Researcher: The target is a POTRA domain of the outer membrane protein assembly factor BamA from Haemophilus influenzae: FVAKDIRVDGVQGDLEQQIRASLPVRAGQRVTDNDVANIVRSLFVSGRFDDVKAHQEGDVLVVSVVAK

The starting antibody Fv is: VH: EVQLVESGGGLVQPGGSLRLSCAASGFTFSKFLMNWVRQAPGKGLEWVGEILIKSLGYTTHYAESVKGRFTISRDDSKNSLYLQMNSLKTEDTAVYYCARGPGRRGNSSNPSYYEAPWGQGTTVTVSS VL: DIVMTQTPLSLSVTPGQPASISCKSSQSAPELLADVAYNWVLQKPGQSPQRLIYEISNRSSGVPDRFSGSGSGTDFTLKISRVEAEDVGVYYCMQLFQGTTFGQGTKLEIK

Backbone model:
């Protein structure tokens, strides 16, 4: 799907910006299932989060994390 | 004690199929990304692929050399990792290891998540 | 596709002398992963691989103090301050920020 926007929930500030910078996609780009899988893998491997989710809500890619 | 034990290796003809298993014990298997790694005779280590945890959708990733032919799965209730190998080629001949990857924990790595020995491996020979 | 390049590929060392192995990544890891995505693995003769160094510089349990890892960006180094006979084997660097990739391996032998 084409993500009109990307929302990052569960963190703010520098960590949010690091998450956004790590994403393989930007707002307005096509997001594949492989992209979503790579996003959740990267966040999991970083070791900074107790929980990681990424999913589509309408035209929005939602990346949700629970900071450690 | 953390242990990983591979099984299911054997001799198979090109084009054949084989299913490898890895039995895990001594840790919470369901919390860890799991890997298959192989080593051809006299060669270095080659990553085969990985499978993530349930909360991340059990997503898998594969090396290009095996994509489309190999499938990784896991059964968390049996503490087991699997590798289904189809359309086998002679270049798939190797010792196959399972290895524990990153797990659910804090920012600093818990030394134990990579301190498990890899398993002892199971040998797959693909030849006519 | 991330390529990990090791140098040298073979190393012959007199016991008690230092050894150094270089590893270069074809791409840098994202900042989020920069300090966690690189390990060193040792495979001793006739054995399964074992983790030696994790997250660039942390020694795994039971690894002697003579082993040290360092690096940043795309350049990483494993050093052995004084090589011992038990250190013989093949050393692999690896990345885990985009799939997993091993270097070619560096075979360490005793002169």
């Amino acid at each position: 799907f084409v993500a009109k926007d990307i929302r990052v929930d569960g963190v703010q500030g520098d960590l949010e910006q690091q998450i956004r910078a790590s994403l393989p996609v930007r707002a307005g780009q096509r997001v594949t299932d492989n992209d979503v899988a790579n996003i959740v893998r990267s966040l999991f491997v970083s070791g900074r989060f107790d929980d990681v989710k990424a999913h589509q809500e309408g035209d929005v890619l939602v990346v949700s994390v629970v900071a450690k | 004690e953390v242990q990983l034990v591979e099984s299911g290796g054997g001799l198979v003809q090109p084009g054949g199929s084989l299913r490898l298993s890895c039995a895990a014990s001594g840790f919470t298997f369901s919390k860890f990304l799991m890997n298959w790694v192989r080593q051809a005779p006299g060669k270095g280590l080659e990553w085969v692929g990985e499978i993530l945890i349930k909360s991340l959708g059990y997503t898998t990733h594969y090396a290009e050399s095996v994509k489309g032919r190999f499938t990784i799965s896991r059964d968390d209730s049996k503490n087991s990792l699997y590798l289904q190998m189809n359309s086998l080629k002679t270049e798939d001949t190797a010792v196959y290891y399972c290895a524990r990857g990153p797990g659910r924990r804090g920012n600093s790595s818990n030394p134990s998540y990579y301190e498990a020995p890899w398993g002892q491996g199971t040998t797959v020979t693909v030849s006519s | 596709d991330i390529v990990m390049t090791q140098t040298p590929l073979s190393l012959s060392v007199t016991p008690g002398q230092p050894a150094s192995i270089s590893c270069k990544s074809s791409q840098s890891a994202p900042e989020l992963l920069a300090d966690v995505a690189y390990n060193w693995v040792l495979q001793k003769p006739g054995q399964s691989p074992q983790r030696l160094i994790y997250e660039i510089s942390n020694r795994s349990s039971g690894v002697p103090d003579r082993f040290s890892g360092s690096g940043s960006g795309t350049d990483f180094t494993l050093k052995i301050s004084r090589v011992e006979a038990e250190d013989v084997g093949v050393y692999y660097c690896m990345q885990l920020f985009q799939g997993t990739t091993f270097g070619q391996g560096t075979k360490l032998e005793i002169k």

Where do they meet?

Modeller: Mostly along one target helix. With each chain numbered sequentially, target R41 forms a salt bridge with heavy E50 and hydrogen bonds with the backbones of light L96 and G99. Heavy L33, I53 and L56 gather around target F44, while the first light-chain loop covers target Q18, S22, S42, V45, S46 and R48. All structures and effects here are a structural model's predictions, plausible but not verified by measurement.

Researcher: What does light G99Y do, given that the glycine only bonds to target R41 through its backbone?

Modeller: It is predicted to be harmless, but no better, so the starting design remains the template. The tyrosine keeps that bond, rests against target R41 and hydrogen-bonds to N38. Heavy H61 loses its own bond to N38, so the changes may cancel.

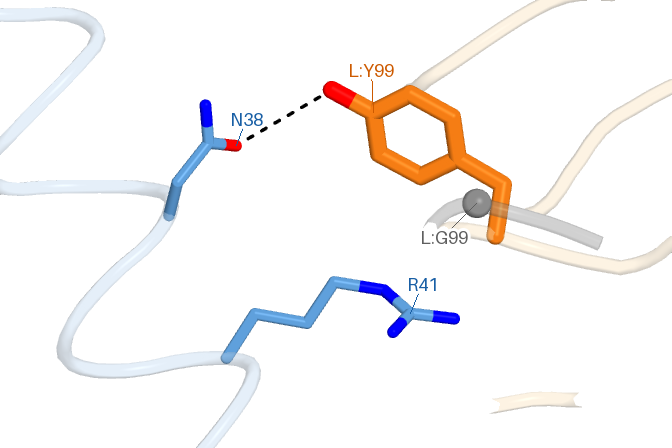
Light G99Y, with the old residue in gray, the new one in orange, and target N38 and R41 in blue. Dashes in these pictures mark polar contacts in a single prediction; some don't hold up in repeat predictions, and the text doesn't count them.

Researcher: And heavy I53N/light V36Y? The isoleucine touches target F44, and the valine target S46.

Modeller: That variant is a predicted loss. The tyrosine contacts target S42, V45 and S46, but the asparagine only grazes F44. Losing nonpolar cover on that ring may be the cost, though the edits are not separated.

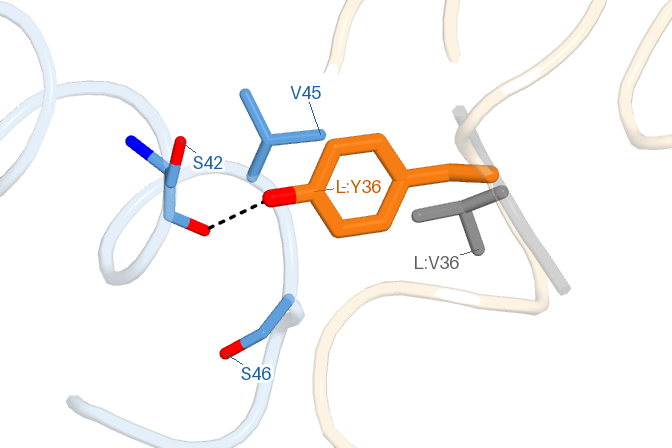
Light V36Y beside target S42, V45 and S46, with the old binder laid onto the new pose.

Researcher: Light E31 lies against target Q18. What about E31P?

Modeller: It is expected to enhance affinity, and this variant becomes the template. The proline sits against target A21 and S22, while neighbouring light L32 gains a backbone hydrogen bond to target S22 and reaches L43. Proline restricts the backbone, and probably holds the loop in a shape that seats the leucine well.

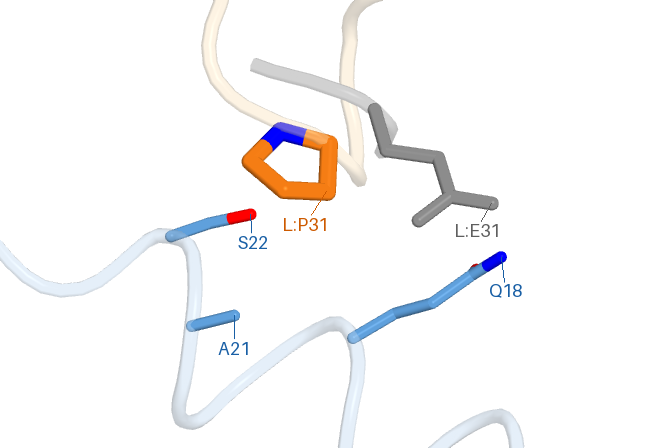
Light E31P with target Q18, A21 and S22.

Researcher: How does heavy R104Y/heavy G106N/light L96E compare?

Modeller: In the template, heavy R104 bonds to the backbone of target D50, heavy G106 has no lasting contact, and light L96 touches target V45 besides bonding to R41. Predicted affinity is about unchanged, so the template stays. The tyrosine lies against target F44, D50 and D51 and bonds to the V52 backbone, while the glutamate gives up V45. These effects may offset each other.

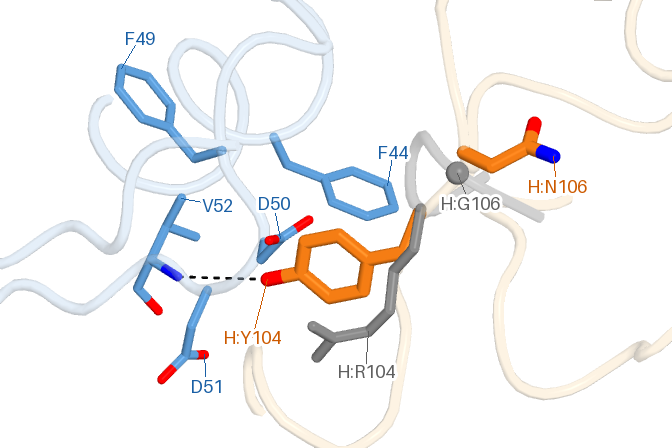
Heavy R104Y/G106N with target F44, F49, D50, D51 and V52.

Researcher: What about heavy I53V/light L32H/light L33Q?

Modeller: Heavy I53 touches target F44. Light L32 nestles among target I19, L43, S46, R48 and F49, and light L33 covers target S42, V45 and S46. The variant is predicted to be very harmful, and it cannot be placed reliably on the target. Making both leucines polar plausibly removes a hydrophobic anchor, but no single edit can be blamed.

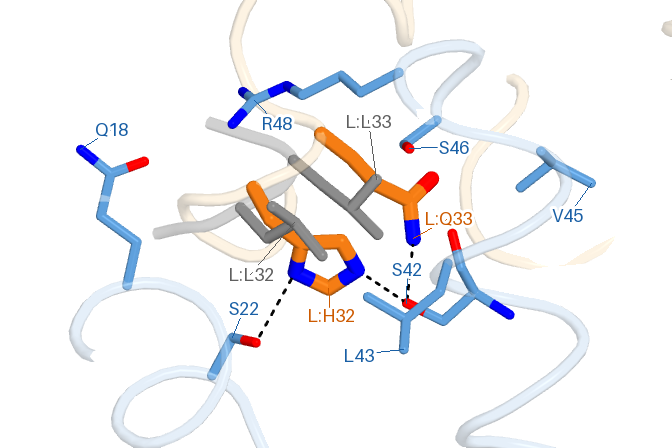
Light L32H/L33Q with target Q18, S22, S42, L43, V45, S46 and R48.

Researcher: Heavy R105 touches target G47, and its backbone bonds to target K68. What happens with R105E?

Modeller: The charge reversal is predicted to be harmless, without displacing the template. The glutamate makes no stable contact, while heavy R104 trades its bond to target D50 for bonds to the F44 and F49 backbones. The loop seems able to compensate.

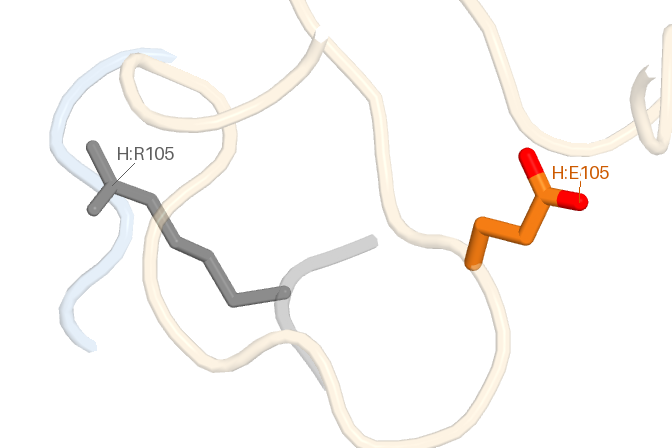
Heavy R105E, with the old binder laid onto the new pose and no target residue close enough to draw.

Researcher: And heavy R105S, replacing that same arginine?

Modeller: Neither gain nor loss is predicted, so arginine stays. The serine just brushes target K68, while heavy L33 and R104 pick up contact with target F44. Both substitutions suggest that this side chain contributes little.

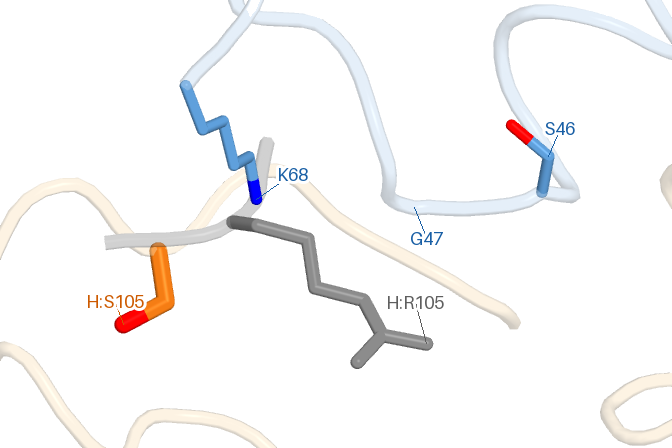
Heavy R105S with target S46, G47 and K68.

Researcher: Light L96 meets target R41 and V45. How does L96W fare?

Modeller: It is expected to reduce affinity. Tryptophan keeps both contacts, but light L32 loses target L43, and heavy T59 and H61 come against target A37. The bulky ring may nudge the antibody into a poorer fit.

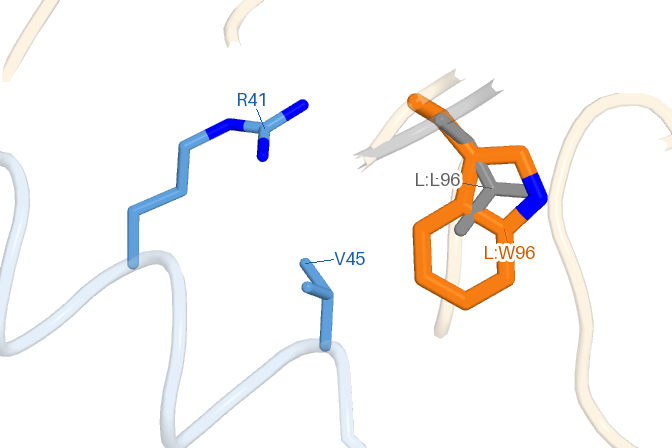
Light L96W with target R41 and V45.

Researcher: What of heavy Y58G/heavy G103E/light L96F?

Modeller: Heavy Y58 has no regular partner, heavy G103 skims target F44, and light L96 meets target R41 and V45. The result is a slight predicted gain, and all three edits enter the template. Each new residue has much the same contacts as before, but heavy L33 and L52 now touch target F44, with L52 leaving R41. Better enclosure of F44 may explain the gain, though which edit brings it is unclear.

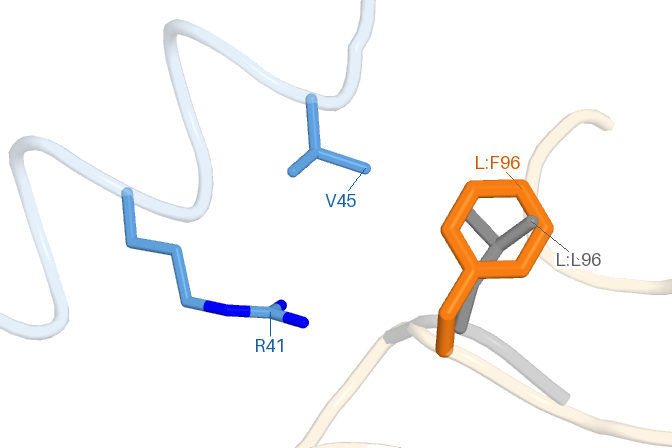
Light L96F with target R41 and V45.

Researcher: Neither heavy G101 nor heavy Y114 steadily touches the target. What does G101Q/Y114N do?

Modeller: The pair is predicted to be helpful and is carried into the template. The new residues make no steady contact either, but heavy R104 shifts from target F44 to G47 and the S46 backbone, close to the like-charged R48. An indirect change in loop shape is possible; the contacts alone do not explain the gain.

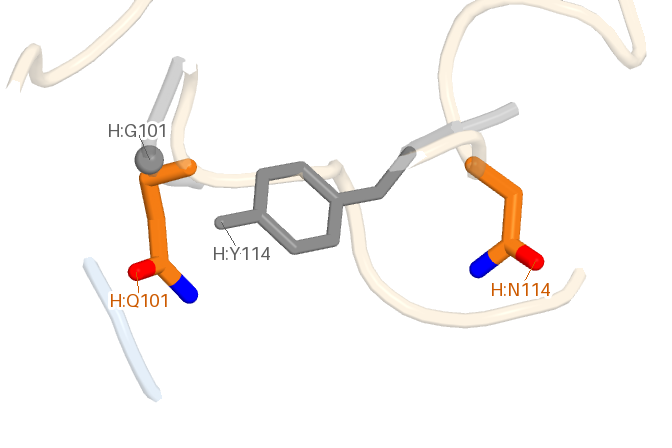
Heavy G101Q/Y114N, with no target residue close enough to draw.

Researcher: Light L32 sits among target I19, L43, S46 and F49, with a backbone bond to S22. What about L32W?

Modeller: A large predicted loss follows. Tryptophan reaches target L23 and bonds to S42 and R48, but loses F49 and the S22 bond. Heavy L56 also leaves target V40 and V52. The pocket probably suits leucine's size, and accommodating more disturbs the wider interface.

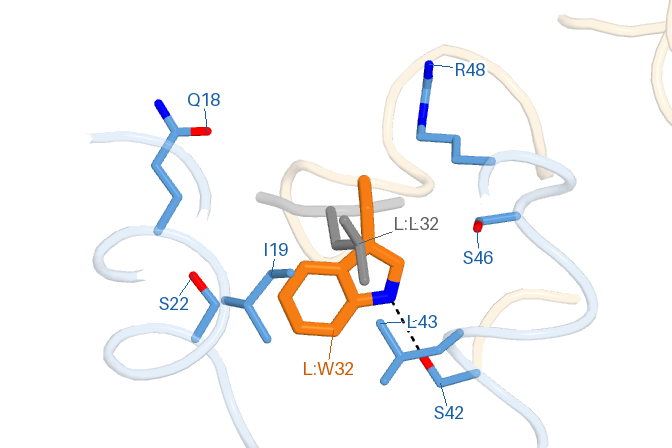
Light L32W with target Q18, I19, S22, S42, L43, S46 and R48.

Researcher: And light P30Q, where the proline rests on target S22?

Modeller: It is predicted to be neutral, and the template keeps proline. Glutamine retains target S22 and adds a hydrogen bond to S42. Such a bond may do little more than replace one to water.

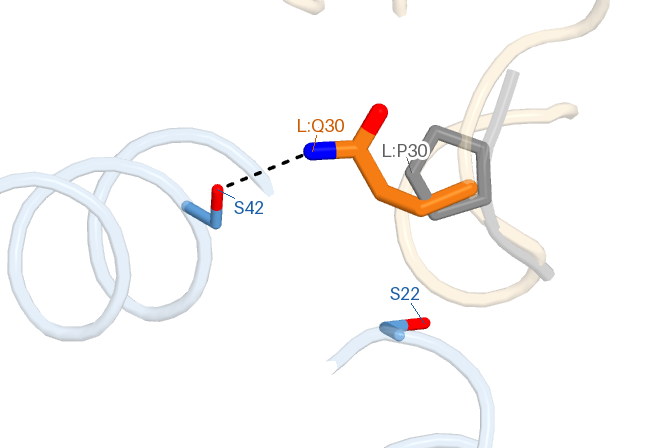
Light P30Q with target S22 and S42.

Researcher: How about heavy E50Y/light F96Y/light F97R?

Modeller: Heavy E50 pairs with target R41, light F96 meets target R41 and V45, and light F97 lightly brushes target R41 and S42. This variant is expected to reduce affinity sharply, and no dependable bound arrangement emerges. Removing R41's negative partner while adding a positive charge nearby is a likely cause, although the edits' shares are unknown.

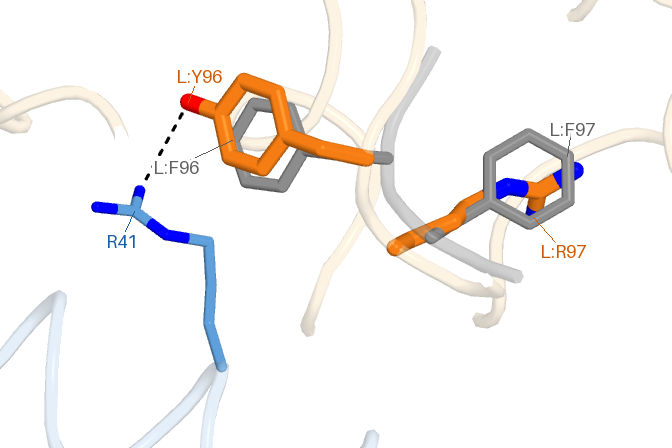
Light F96Y/F97R with target R41, the old binder laid onto the new pose.

Researcher: What about heavy S109D/light S60D/light G99L? The serines lack steady contacts, and the glycine backbone bonds to target R41.

Modeller: Together they are predicted to be harmful. The leucine preserves that bond, yet heavy L56 loses target V40 and V52, and light L32 loses target L43. Since tyrosine is tolerated at light 99, bulk alone seems an unlikely explanation, and the responsible edit is uncertain.

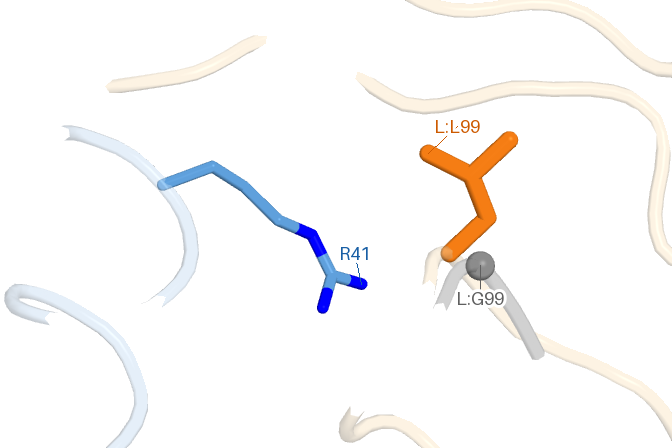
Light G99L with target R41.

Researcher: Heavy E50 makes the salt bridge to target R41. What does E50D do?

Modeller: Affinity is expected to fall. Aspartate still forms the bridge, but heavy L56 loses target V40, and light L32 loses target L43 and S46. With a side chain one carbon shorter, keeping the bridge may pull other contacts out of place.

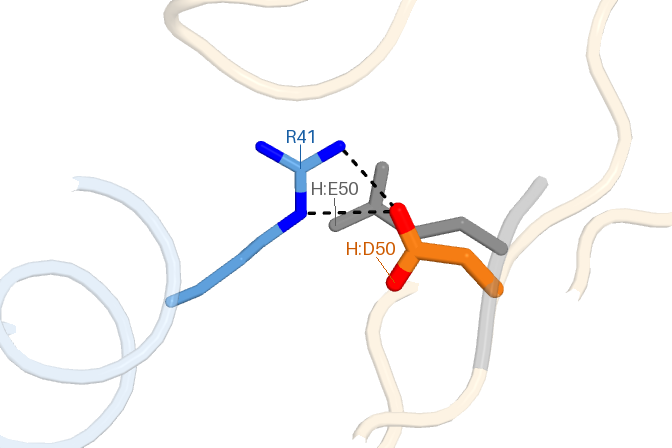
Heavy E50D with target R41.

Researcher: And heavy L52M/heavy T59V/light L33V?

Modeller: Heavy L52 touches target F44, heavy T59 target A37, and light L33 target S42, V45 and S46. The combination is a predicted loss. Both heavy replacements keep their contacts, and methionine adds target R41, but light V33 reaches only target S46. Heavy H61 also loses its bond to target N38. Valine's shorter reach at light 33 is a plausible cause, though it is not isolated.

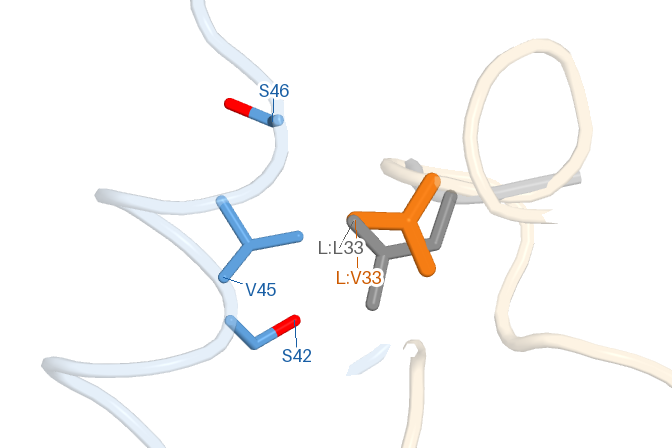
Light L33V with target S42, V45 and S46.

Researcher: What does light L33K do at that same patch of target S42, V45 and S46?

Modeller: It is predicted to be strongly harmful, leaving the binding geometry too uncertain to assign contacts. Lysine has length, but probably puts a charge where the helix favors nonpolar cover.

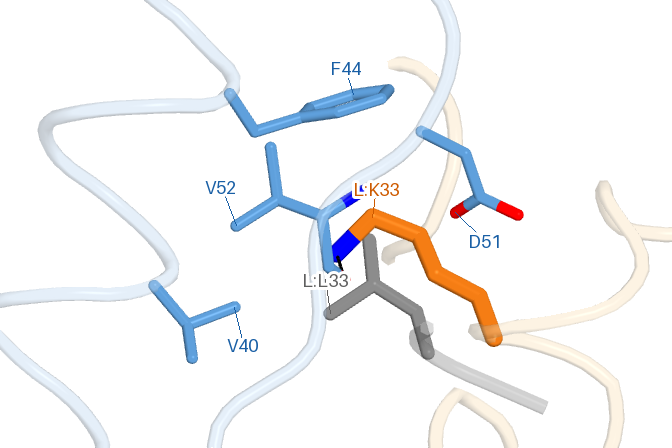
Light L33K with target V40, F44, D51 and V52, the old binder laid onto the new pose.

Researcher: Which design is best overall?

Modeller: The template carrying heavy Y58G/G101Q/G103E/Y114N and light E31P/L96F. It is a large predicted gain over the start, with a confidently modelled interface: VH: EVQLVESGGGLVQPGGSLRLSCAASGFTFSKFLMNWVRQAPGKGLEWVGEILIKSLGGTTHYAESVKGRFTISRDDSKNSLYLQMNSLKTEDTAVYYCARQPERRGNSSNPSYNEAPWGQGTTVTVSS VL: DIVMTQTPLSLSVTPGQPASISCKSSQSAPPLLADVAYNWVLQKPGQSPQRLIYEISNRSSGVPDRFSGSGSGTDFTLKISRVEAEDVGVYYCMQFFQGTTFGQGTKLEIK

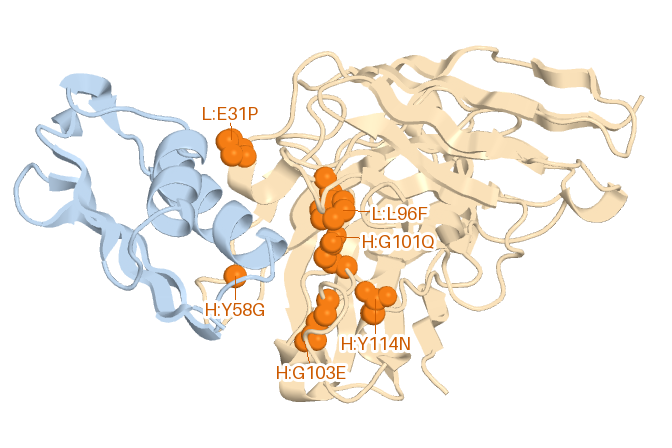
The whole final complex, with the target pale blue, the binder pale orange and side chains that differ from the start as orange spheres.

Researcher: So what does this target want from a binder?

Modeller: The predictions favor three anchors. Target R41 takes an acidic partner with glutamate's reach at heavy 50, plus backbone bonds from light 96 and 99. Target F44 takes a nonpolar surround from heavy L33, L52, I53 and L56. The surface spanning target I19, L43, V45 and S46 takes leucines at light 32 and 33, with proline at light 31 apparently setting them in place.

Phenylalanine or leucine suits light 96, against target V45, while heavy 105 and light 30 tolerate the substitutions tried. The predictions disfavor tryptophan at light 32 or 96, lysine at light 33 and a shorter acid at heavy 50. Less directly, they argue against making the hydrophobic anchors polar or shortening light 33. They favor preserving the fit of all three anchors over adding contacts at any one.